# Minibinder variants against the Slr0487 protein

The target was the Slr0487 protein from Synechococcales.

Target sequence: MEFKNFFDALPLGVFVVDAQGRPVYANLAAIELLGKGLWPEAAIDRLNDIYQAYQIGTNQLYPLTEQPLLRALQGESHQVDDMEIRQGGQIIPLEVTGTPIFDQQGQLQYAMVVLRDLRDRQRRNERQIALQQDLLRRNQGLVQENATLKRKLAMLEARLEAS

Starting binder: MISSEEIRLPIKIMRVVVKILKKFAEEDDEREDIVTYVEPLKYYFYEEMKEMKEDGDDDESDEEAEEAIEAFDELLELLR

The predicted pose of the binder on its target:
Amino acid sequence: MEFKNFFDALPLGVFVVDAQGRPVYANLAAIELLGKGLWPEAAIDRLNDIYQAYQIGTNQLYPLTEQPLLRALQGESHQVDDMEIRQGGQIIPLEVTGTPIFDQQGQLQYAMVVLRDLRDRQRRNERQIALQQDLLRRNQGLVQENATLKRKLAMLEARLEAS
Amino acid sequence: MISSEEIRLPIKIMRVVVKILKKFAEEDDEREDIVTYVEPLKYYFYEEMKEMKEDGDDDESDEEAEEAIEAFDELLELLR
Repeated sequence: MEFKNFFDALPLGVFVVDAQGRPVYANLAAIELLGKGLWPEAAIDRLNDIYQAYQIGTNQLYPLTEQPLLRALQGESHQVDDMEIRQGGQIIPLEVTGTPIFDQQGQLQYAMVVLRDLRDRQRRNERQIALQQDLLRRNQGLVQENATLKRKLAMLEARLEAS
Repeated sequence: MISSEEIRLPIKIMRVVVKILKKFAEEDDEREDIVTYVEPLKYYFYEEMKEMKEDGDDDESDEEAEEAIEAFDELLELLR
């Protein structure tokens, strides 16, 4: 494949099928993220099972109706960020962007997906959520302390009036 | 045997990849990651694009290559 050095140094996975859905290309990052090389005889509706692609938050294979590669074969650009690859003992969350490739006559020639590893973004978001929850806990503590002080002040004021 | 379709597929893939990288670079919280990805690739992009244009003999491949070069130049400007 021309541009081999560029595509193999790119940290984004590139996976391409022809107009019939037959896999024709995967760069190094795609092979690493998917855990397997190309499966040229695979039917397009079997790719999620072959690569163990699941919908995040479920125990279900990624729905074919939302699969960016299948949508690209229908001529539609589509992006999802709720797909994960389950390979061996590891789970790799992906952002997947599907794009059709047309010839000059406007006929579908290929479909491709770009696979983006979300593990660094996921770690960043987890740290932000943890900080946010810590700040909320501190605020709730201050609100309770304020309410306690207000009750104590009211009791002291009442005692002063009674005296 | 190399067909014209086999030659054109790599440039079409490259154009889509560059377009996607430009979209990521426009997002402020992604920019630093994209700089990290793209900076070491600059040499490979221009060197291999030049080689592709020299091997391609038709005007369509040259136009696609020039469009990809313009898009990559714009990406680098966004990351500057």

All structures and binding outcomes here were computed, not measured.

## 1. Position 20

The first variant had phenylalanine in place of the binder's Ile20, which lay against target strand residues Thr97 and Val114. The predicted effect on binding was detrimental. The ring kept both partners, but contacts elsewhere disappeared, suggesting that its bulk unsettled the fit.

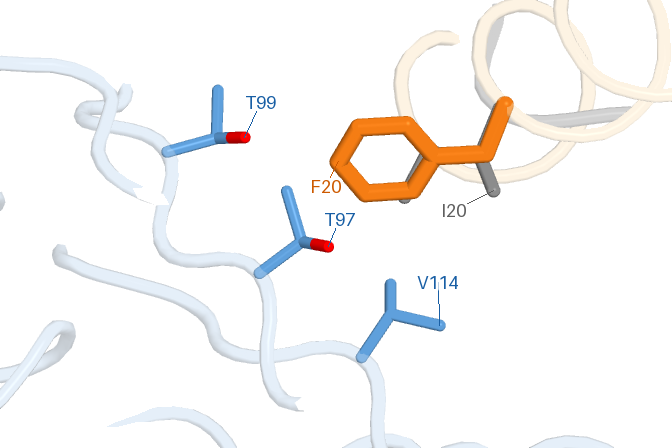
Phenylalanine (orange) in place of Ile20 (gray, overlaid from the old binder), with target Thr97, Thr99 and Val114 (blue). The close-ups each come from a single predicted structure, whose polar contacts are dashed; some don't hold up in repeat predictions, and the text doesn't count them.

## 2. Positions 30, 37 and 49

Methionine replaced binder Glu30, tryptophan Tyr37 and tyrosine Met49. The originals had, respectively, formed salt bridges with target Arg116 and Arg121, touched Pro11 and touched Phe3. Grafting these onto the baseline loosened its predicted grip. Trp37 additionally reached target Leu12, but Met30 merely rested against Arg116 and Tyr49 found no steady partner. The lost charge pairing was one possible cause.

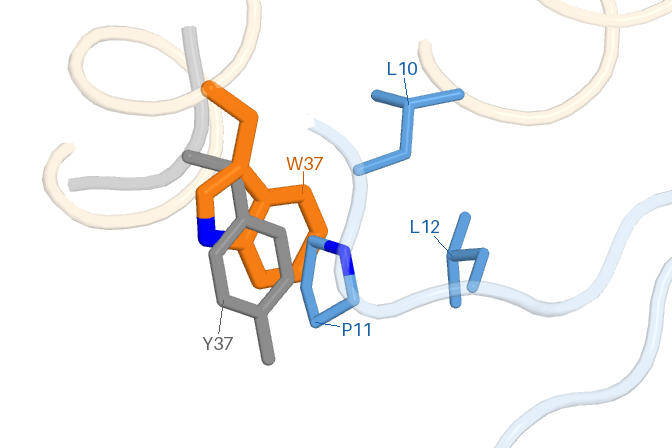
Tryptophan in place of Tyr37, with target Leu10, Pro11 and Leu12.

## 3. Position 34

Next came lysine in place of binder Ile34, which grazed target Arg116. It did not appreciably change predicted binding. The lysine made no lasting contact, so this position was probably peripheral, although binder Glu30 lost its bridge to Arg116.

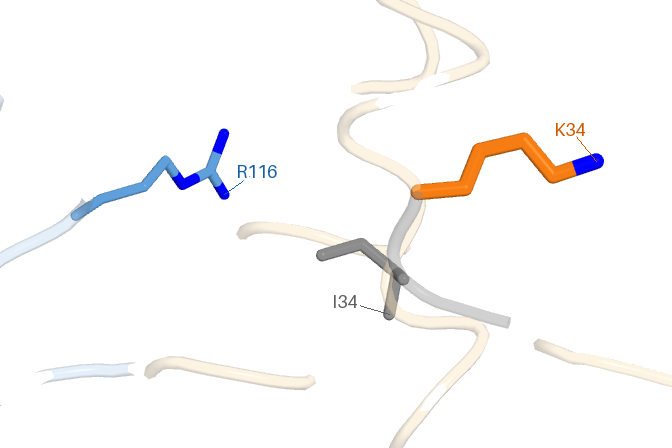
Lysine in place of Ile34, near target Arg116.

## 4. Position 52

This variant carried isoleucine in place of Met52, a second-helix binder residue touching target Phe3. It was predicted to bind less tightly than the baseline. Ile52 still met Phe3, but binder Glu48 lost hydrogen bonds to the target backbone at Lys4 and Asn5. The stiffer, branched side chain may have displaced that segment.

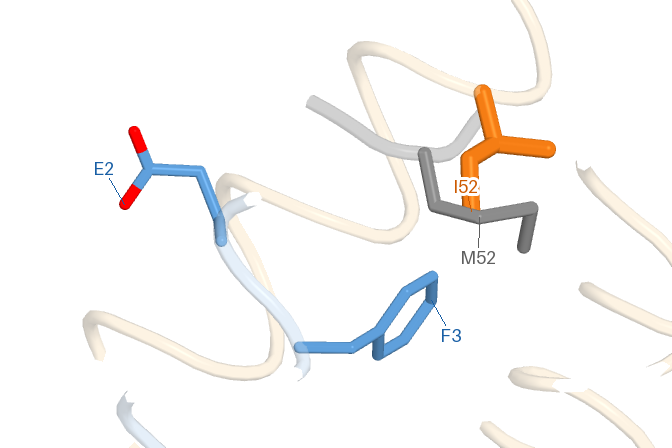
Isoleucine in place of Met52, with target Glu2 and Phe3.

## 5. Position 11

Valine went in place of binder Ile11, another neighbor of target Phe3. Against the baseline, modelled binding was weaker. Val11 retained that contact, but binder Pro10 left target Met1 and Glu2. Isoleucine's shape perhaps supported the target's N-terminus better.

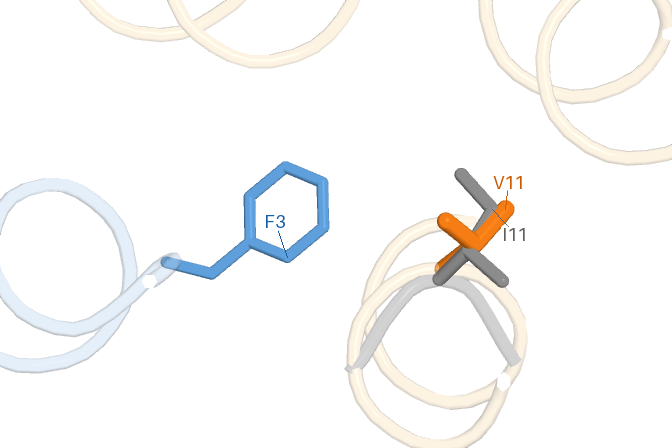
Valine in place of Ile11, beside target Phe3.

## 6. Positions 5, 12 and 24

Aspartate replaced binder Glu5, glutamate Lys12 and serine Phe24. Glu5 had brushed target Gln109 and Tyr110, Lys12 had lain on Ile101, and Phe24 on Arg116. The combined effect on predicted binding was unfavorable. Asp5 grazed only Gln109, Glu12 stayed on Ile101, and Ser24 hydrogen-bonded to Arg116. That bond may have been poor compensation for an aromatic ring against arginine, though the substitutions were not separated.

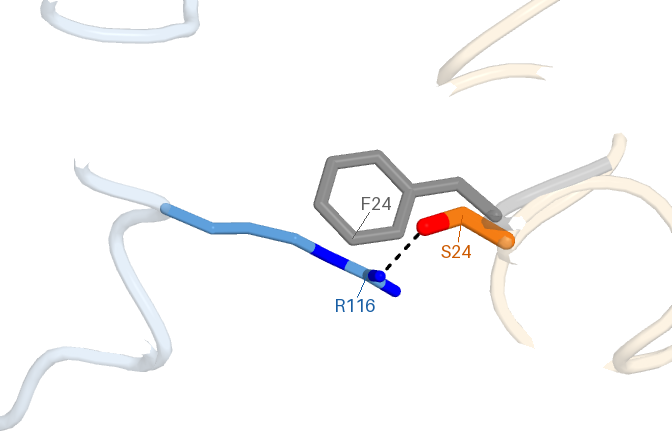
Serine in place of Phe24 (old binder overlaid), beside target Arg116.

## 7. Positions 5, 7 and 48

Phenylalanine replaced binder Glu5, serine Ile7 and aspartate Glu48. Glu5 was marginal and Ile7 had no steady partner, whereas Glu48 hydrogen-bonded to the target backbone from Phe3 through Phe6. Adding these left the predicted grip about unchanged. Phe5 and Ser7 only skimmed the target. The shorter Asp48 still touched Phe3 and bonded to the Phe6 backbone, which may have sufficed.

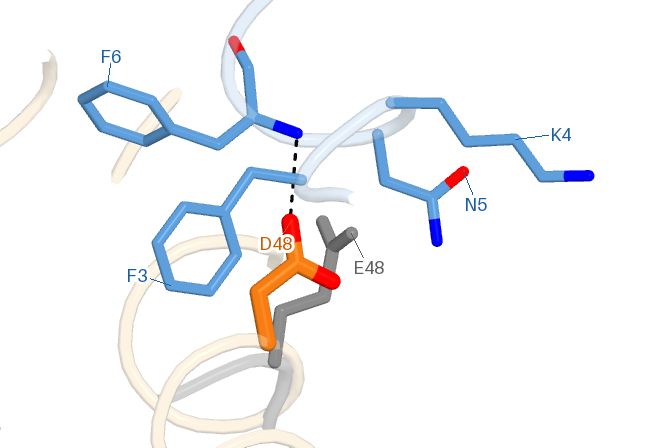
Aspartate in place of Glu48, with target Phe3, Lys4, Asn5 and Phe6.

## 8. Position 11

Here leucine stood in place of binder Ile11, the neighbor of target Phe3. It hurt predicted binding. Leu11 had no steady contact and, as with valine, binder Pro10 lost target Met1 and Glu2. Both isoleucine's length and its branching seemed to matter.

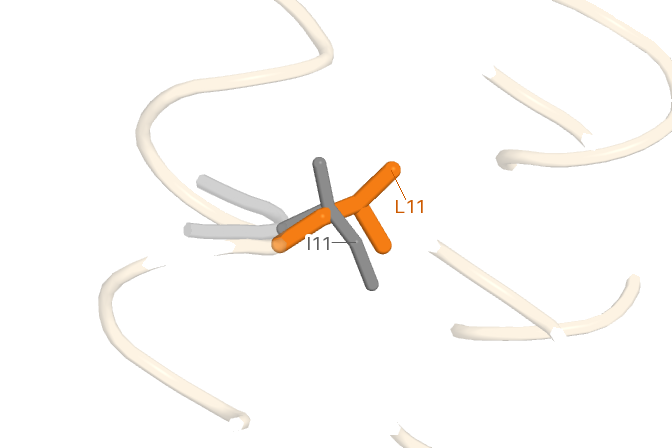
Leucine in place of Ile11 (old binder overlaid), with no target residue close enough to draw.

## 9. Position 13

This variant had valine in place of binder Ile13, which sat among target Phe7, Val16 and Met112. It was predicted to bind about as tightly as the baseline. Val13 lost target Val16 but kept the others, apparently enough to anchor it in this hydrophobic pocket.

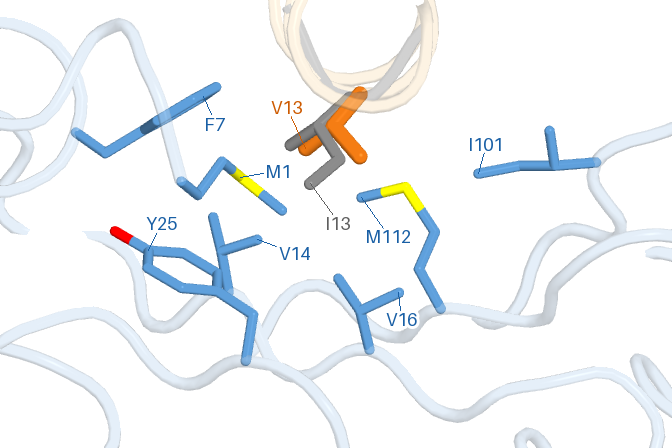
Valine in place of Ile13, with target residues including Phe7, Val16 and Met112.

## 10. Positions 12, 30 and 48

Valine replaced binder Lys12, leucine Glu30 and lysine Glu48. The originals had respectively met target Ile101, the Arg116 and Arg121 pair, and the Phe3 to Phe6 backbone. Predicted binding was far weaker than the baseline's, and the pose shifted. Val12 kept Ile101, but Leu30 only grazed Arg124, and Lys48 touched Phe3 without backbone bonds. Removing both acids plausibly loosened both ends of the interface, since lysine cannot accept hydrogen bonds from backbone amides.

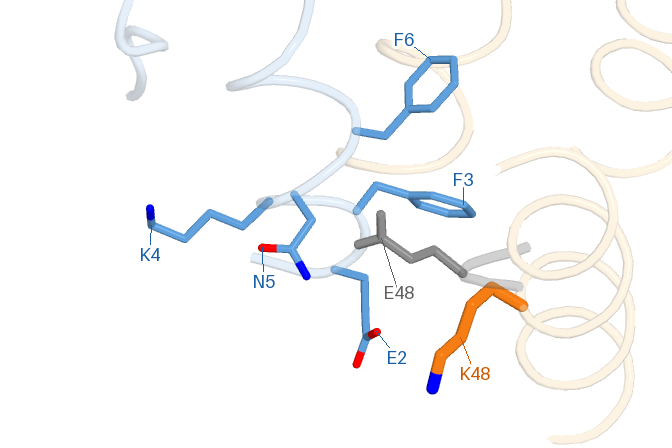
Lysine in place of Glu48, with target Glu2 through Phe6.

## 11. Positions 13, 19 and 27

Methionine replaced binder Ile13, and arginines replaced Lys19 and Glu27. Ile13 had occupied the target's Phe7 pocket, while the others lacked steady partners. The predicted effect was favorable, and this variant became the baseline. Met13 kept isoleucine's contacts and added target Phe3 and Tyr25, while Arg19 brushed Thr99. From a binder loop, Arg27 hydrogen-bonded to target Gln79 and formed a salt bridge with Glu95, despite nearby Arg116 and Arg121. Fuller pocket filling, the new polar contacts or both could have been responsible.

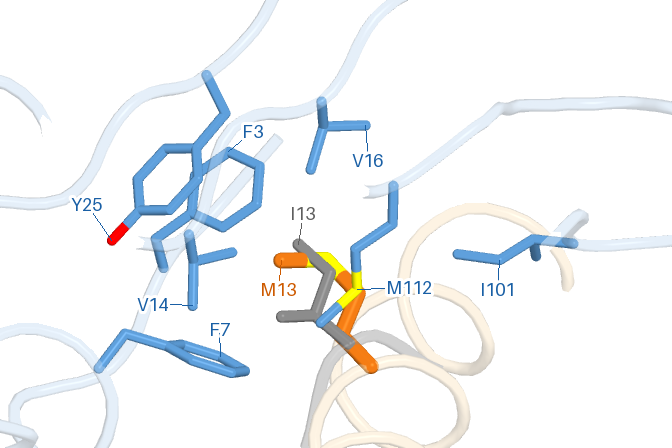
Methionine in place of Ile13, with target residues including Phe3, Phe7, Val16, Tyr25 and Met112.

## 12. Positions 14, 30 and 37

Phenylalanine replaced binder Met14, aspartate Glu30 and glutamine Tyr37. Met14 had touched target Lys4, Phe6 and Phe7, and Glu30 had bridged to Arg116 and Arg121. Tyr37 had covered target Pro11 and Leu12 and hydrogen-bonded to Arg116. Together, the substitutions loosened the new baseline's modelled grip. Asp30 kept its bridges, but Phe14 lost Lys4 and Gln37 retained only Pro11, so reduced packing was a possible explanation.

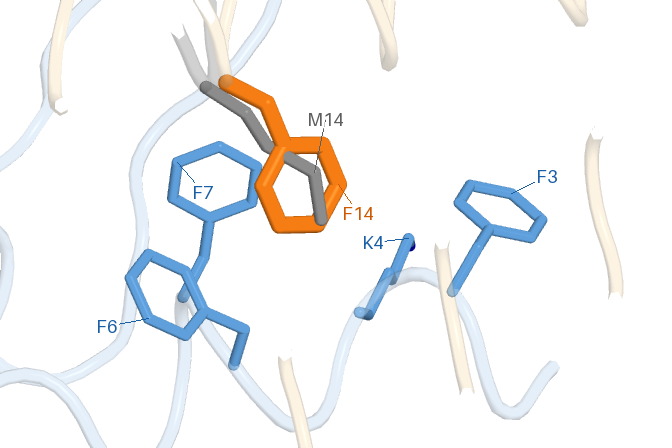
Phenylalanine in place of Met14, with target Phe3, Lys4, Phe6 and Phe7.

## 13. Position 12

Next was isoleucine in place of binder Lys12, which lay on target Ile101 and hydrogen-bonded to the Phe102 backbone. It made little difference to predicted binding. Ile12 kept only the Ile101 contact, suggesting that the hydrogen bond was dispensable.

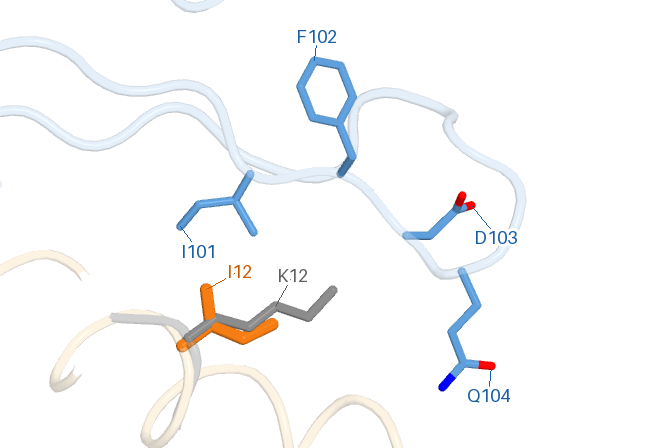
Isoleucine in place of Lys12, with target Ile101 through Gln104.

## 14. Position 13

This variant carried glutamine in place of binder Met13, which contacted target Phe3, Phe7, Val16, Tyr25 and Met112. It was predicted to bind far less tightly than the baseline. Its placement was too uncertain to assign contacts. Burying a polar amide was probably costly in a pocket that had accepted isoleucine, valine and methionine.

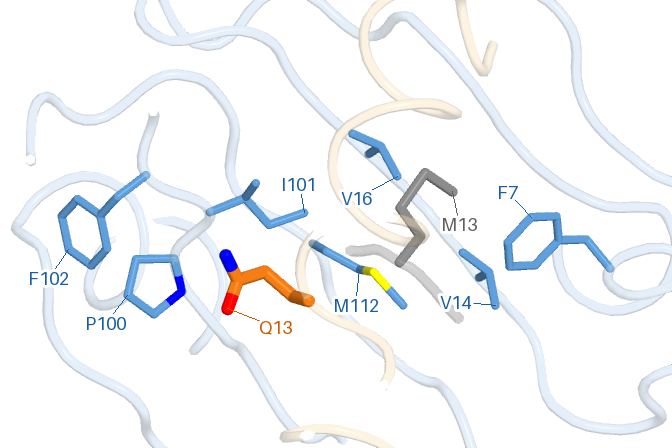
Glutamine in place of Met13, laid onto the earlier design's pose, with target residues including Phe7, Val16 and Met112.

## 15. Position 37

Glutamine in place of binder Tyr37, the partner of target Pro11, Leu12 and Arg116, was now tried alone. Relative to the baseline, computed binding was weaker. Gln37 again touched only Pro11, implying that the ring's coverage of this loop, its hydroxyl's bond to Arg116, or both mattered.

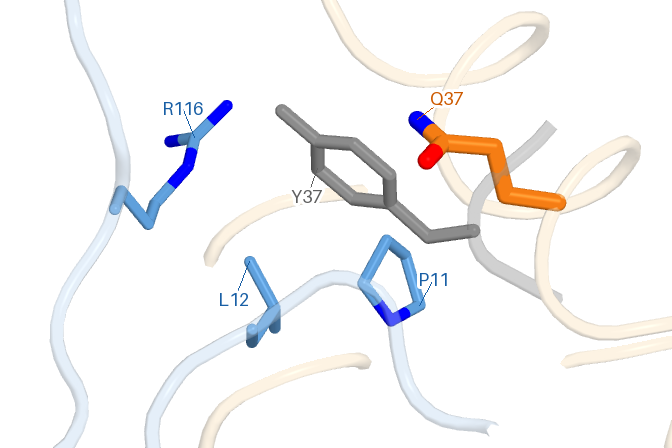
Glutamine in place of Tyr37, with target Pro11, Leu12 and Arg116.

## 16. Position 10

Glutamine went in place of Pro10, a first-helix binder residue that only brushed target Glu2 and Phe7. The effect on predicted binding was favorable, and the substitution was kept. Gln10 hydrogen-bonded to the target backbone at Glu2 and Lys4 and rested against Phe3 and Phe7. Its amide likely secured the N-terminal loop in a way proline could not.

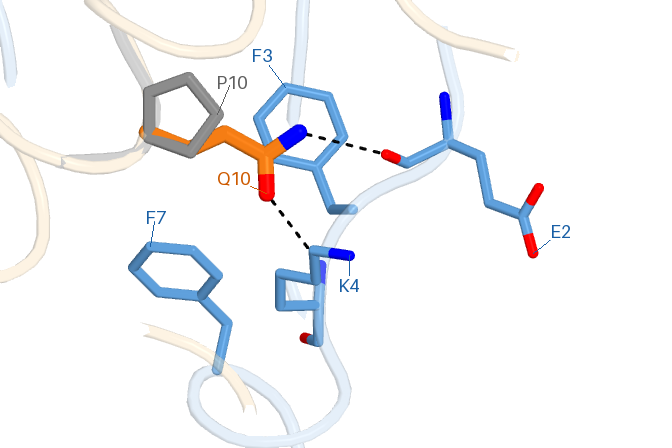
Glutamine in place of Pro10, with target Glu2, Phe3, Lys4 and Phe7.

## The resulting design

The best design had glutamine in place of Pro10, methionine in place of Ile13, and arginines in place of Lys19 and Glu27. It was predicted to bind far better than the starting binder, with a confidently modelled interface.

Final binder: MISSEEIRLQIKMMRVVVRILKKFAERDDEREDIVTYVEPLKYYFYEEMKEMKEDGDDDESDEEAEEAIEAFDELLELLR

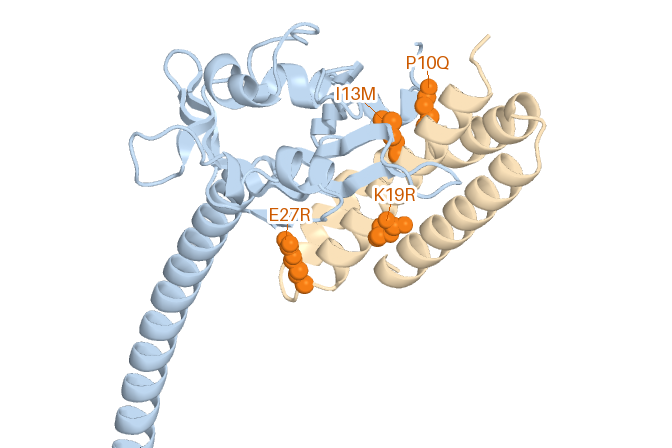
The final complex, with the target pale blue, the binder pale orange and the changed side chains as orange spheres.

## What the predictions favored

The predictions favored a hydrophobic anchor at binder position 13, with methionine reaching the most of the pocket around target Phe7, Tyr25 and Met112. They preferred Ile20 to a bulkier ring against the target's strands, and Tyr37 to glutamine across target Pro11, Leu12 and Arg116. At the target's N-terminus, they favored binder Gln10 for backbone hydrogen bonding, along with Ile11 and Met52, where even conservative substitutions weakened modelled binding.

Evidence from combined substitutions was less certain. It supported an acid at binder position 30 facing the target's arginines, another at 48 facing backbone amides, an aromatic ring at 24, and Arg27 beside target Glu95. Binder positions 12 and 34 each tolerated a change. The clearest things to avoid were a polar residue like glutamine at 13 and, tentatively, losing both acids together.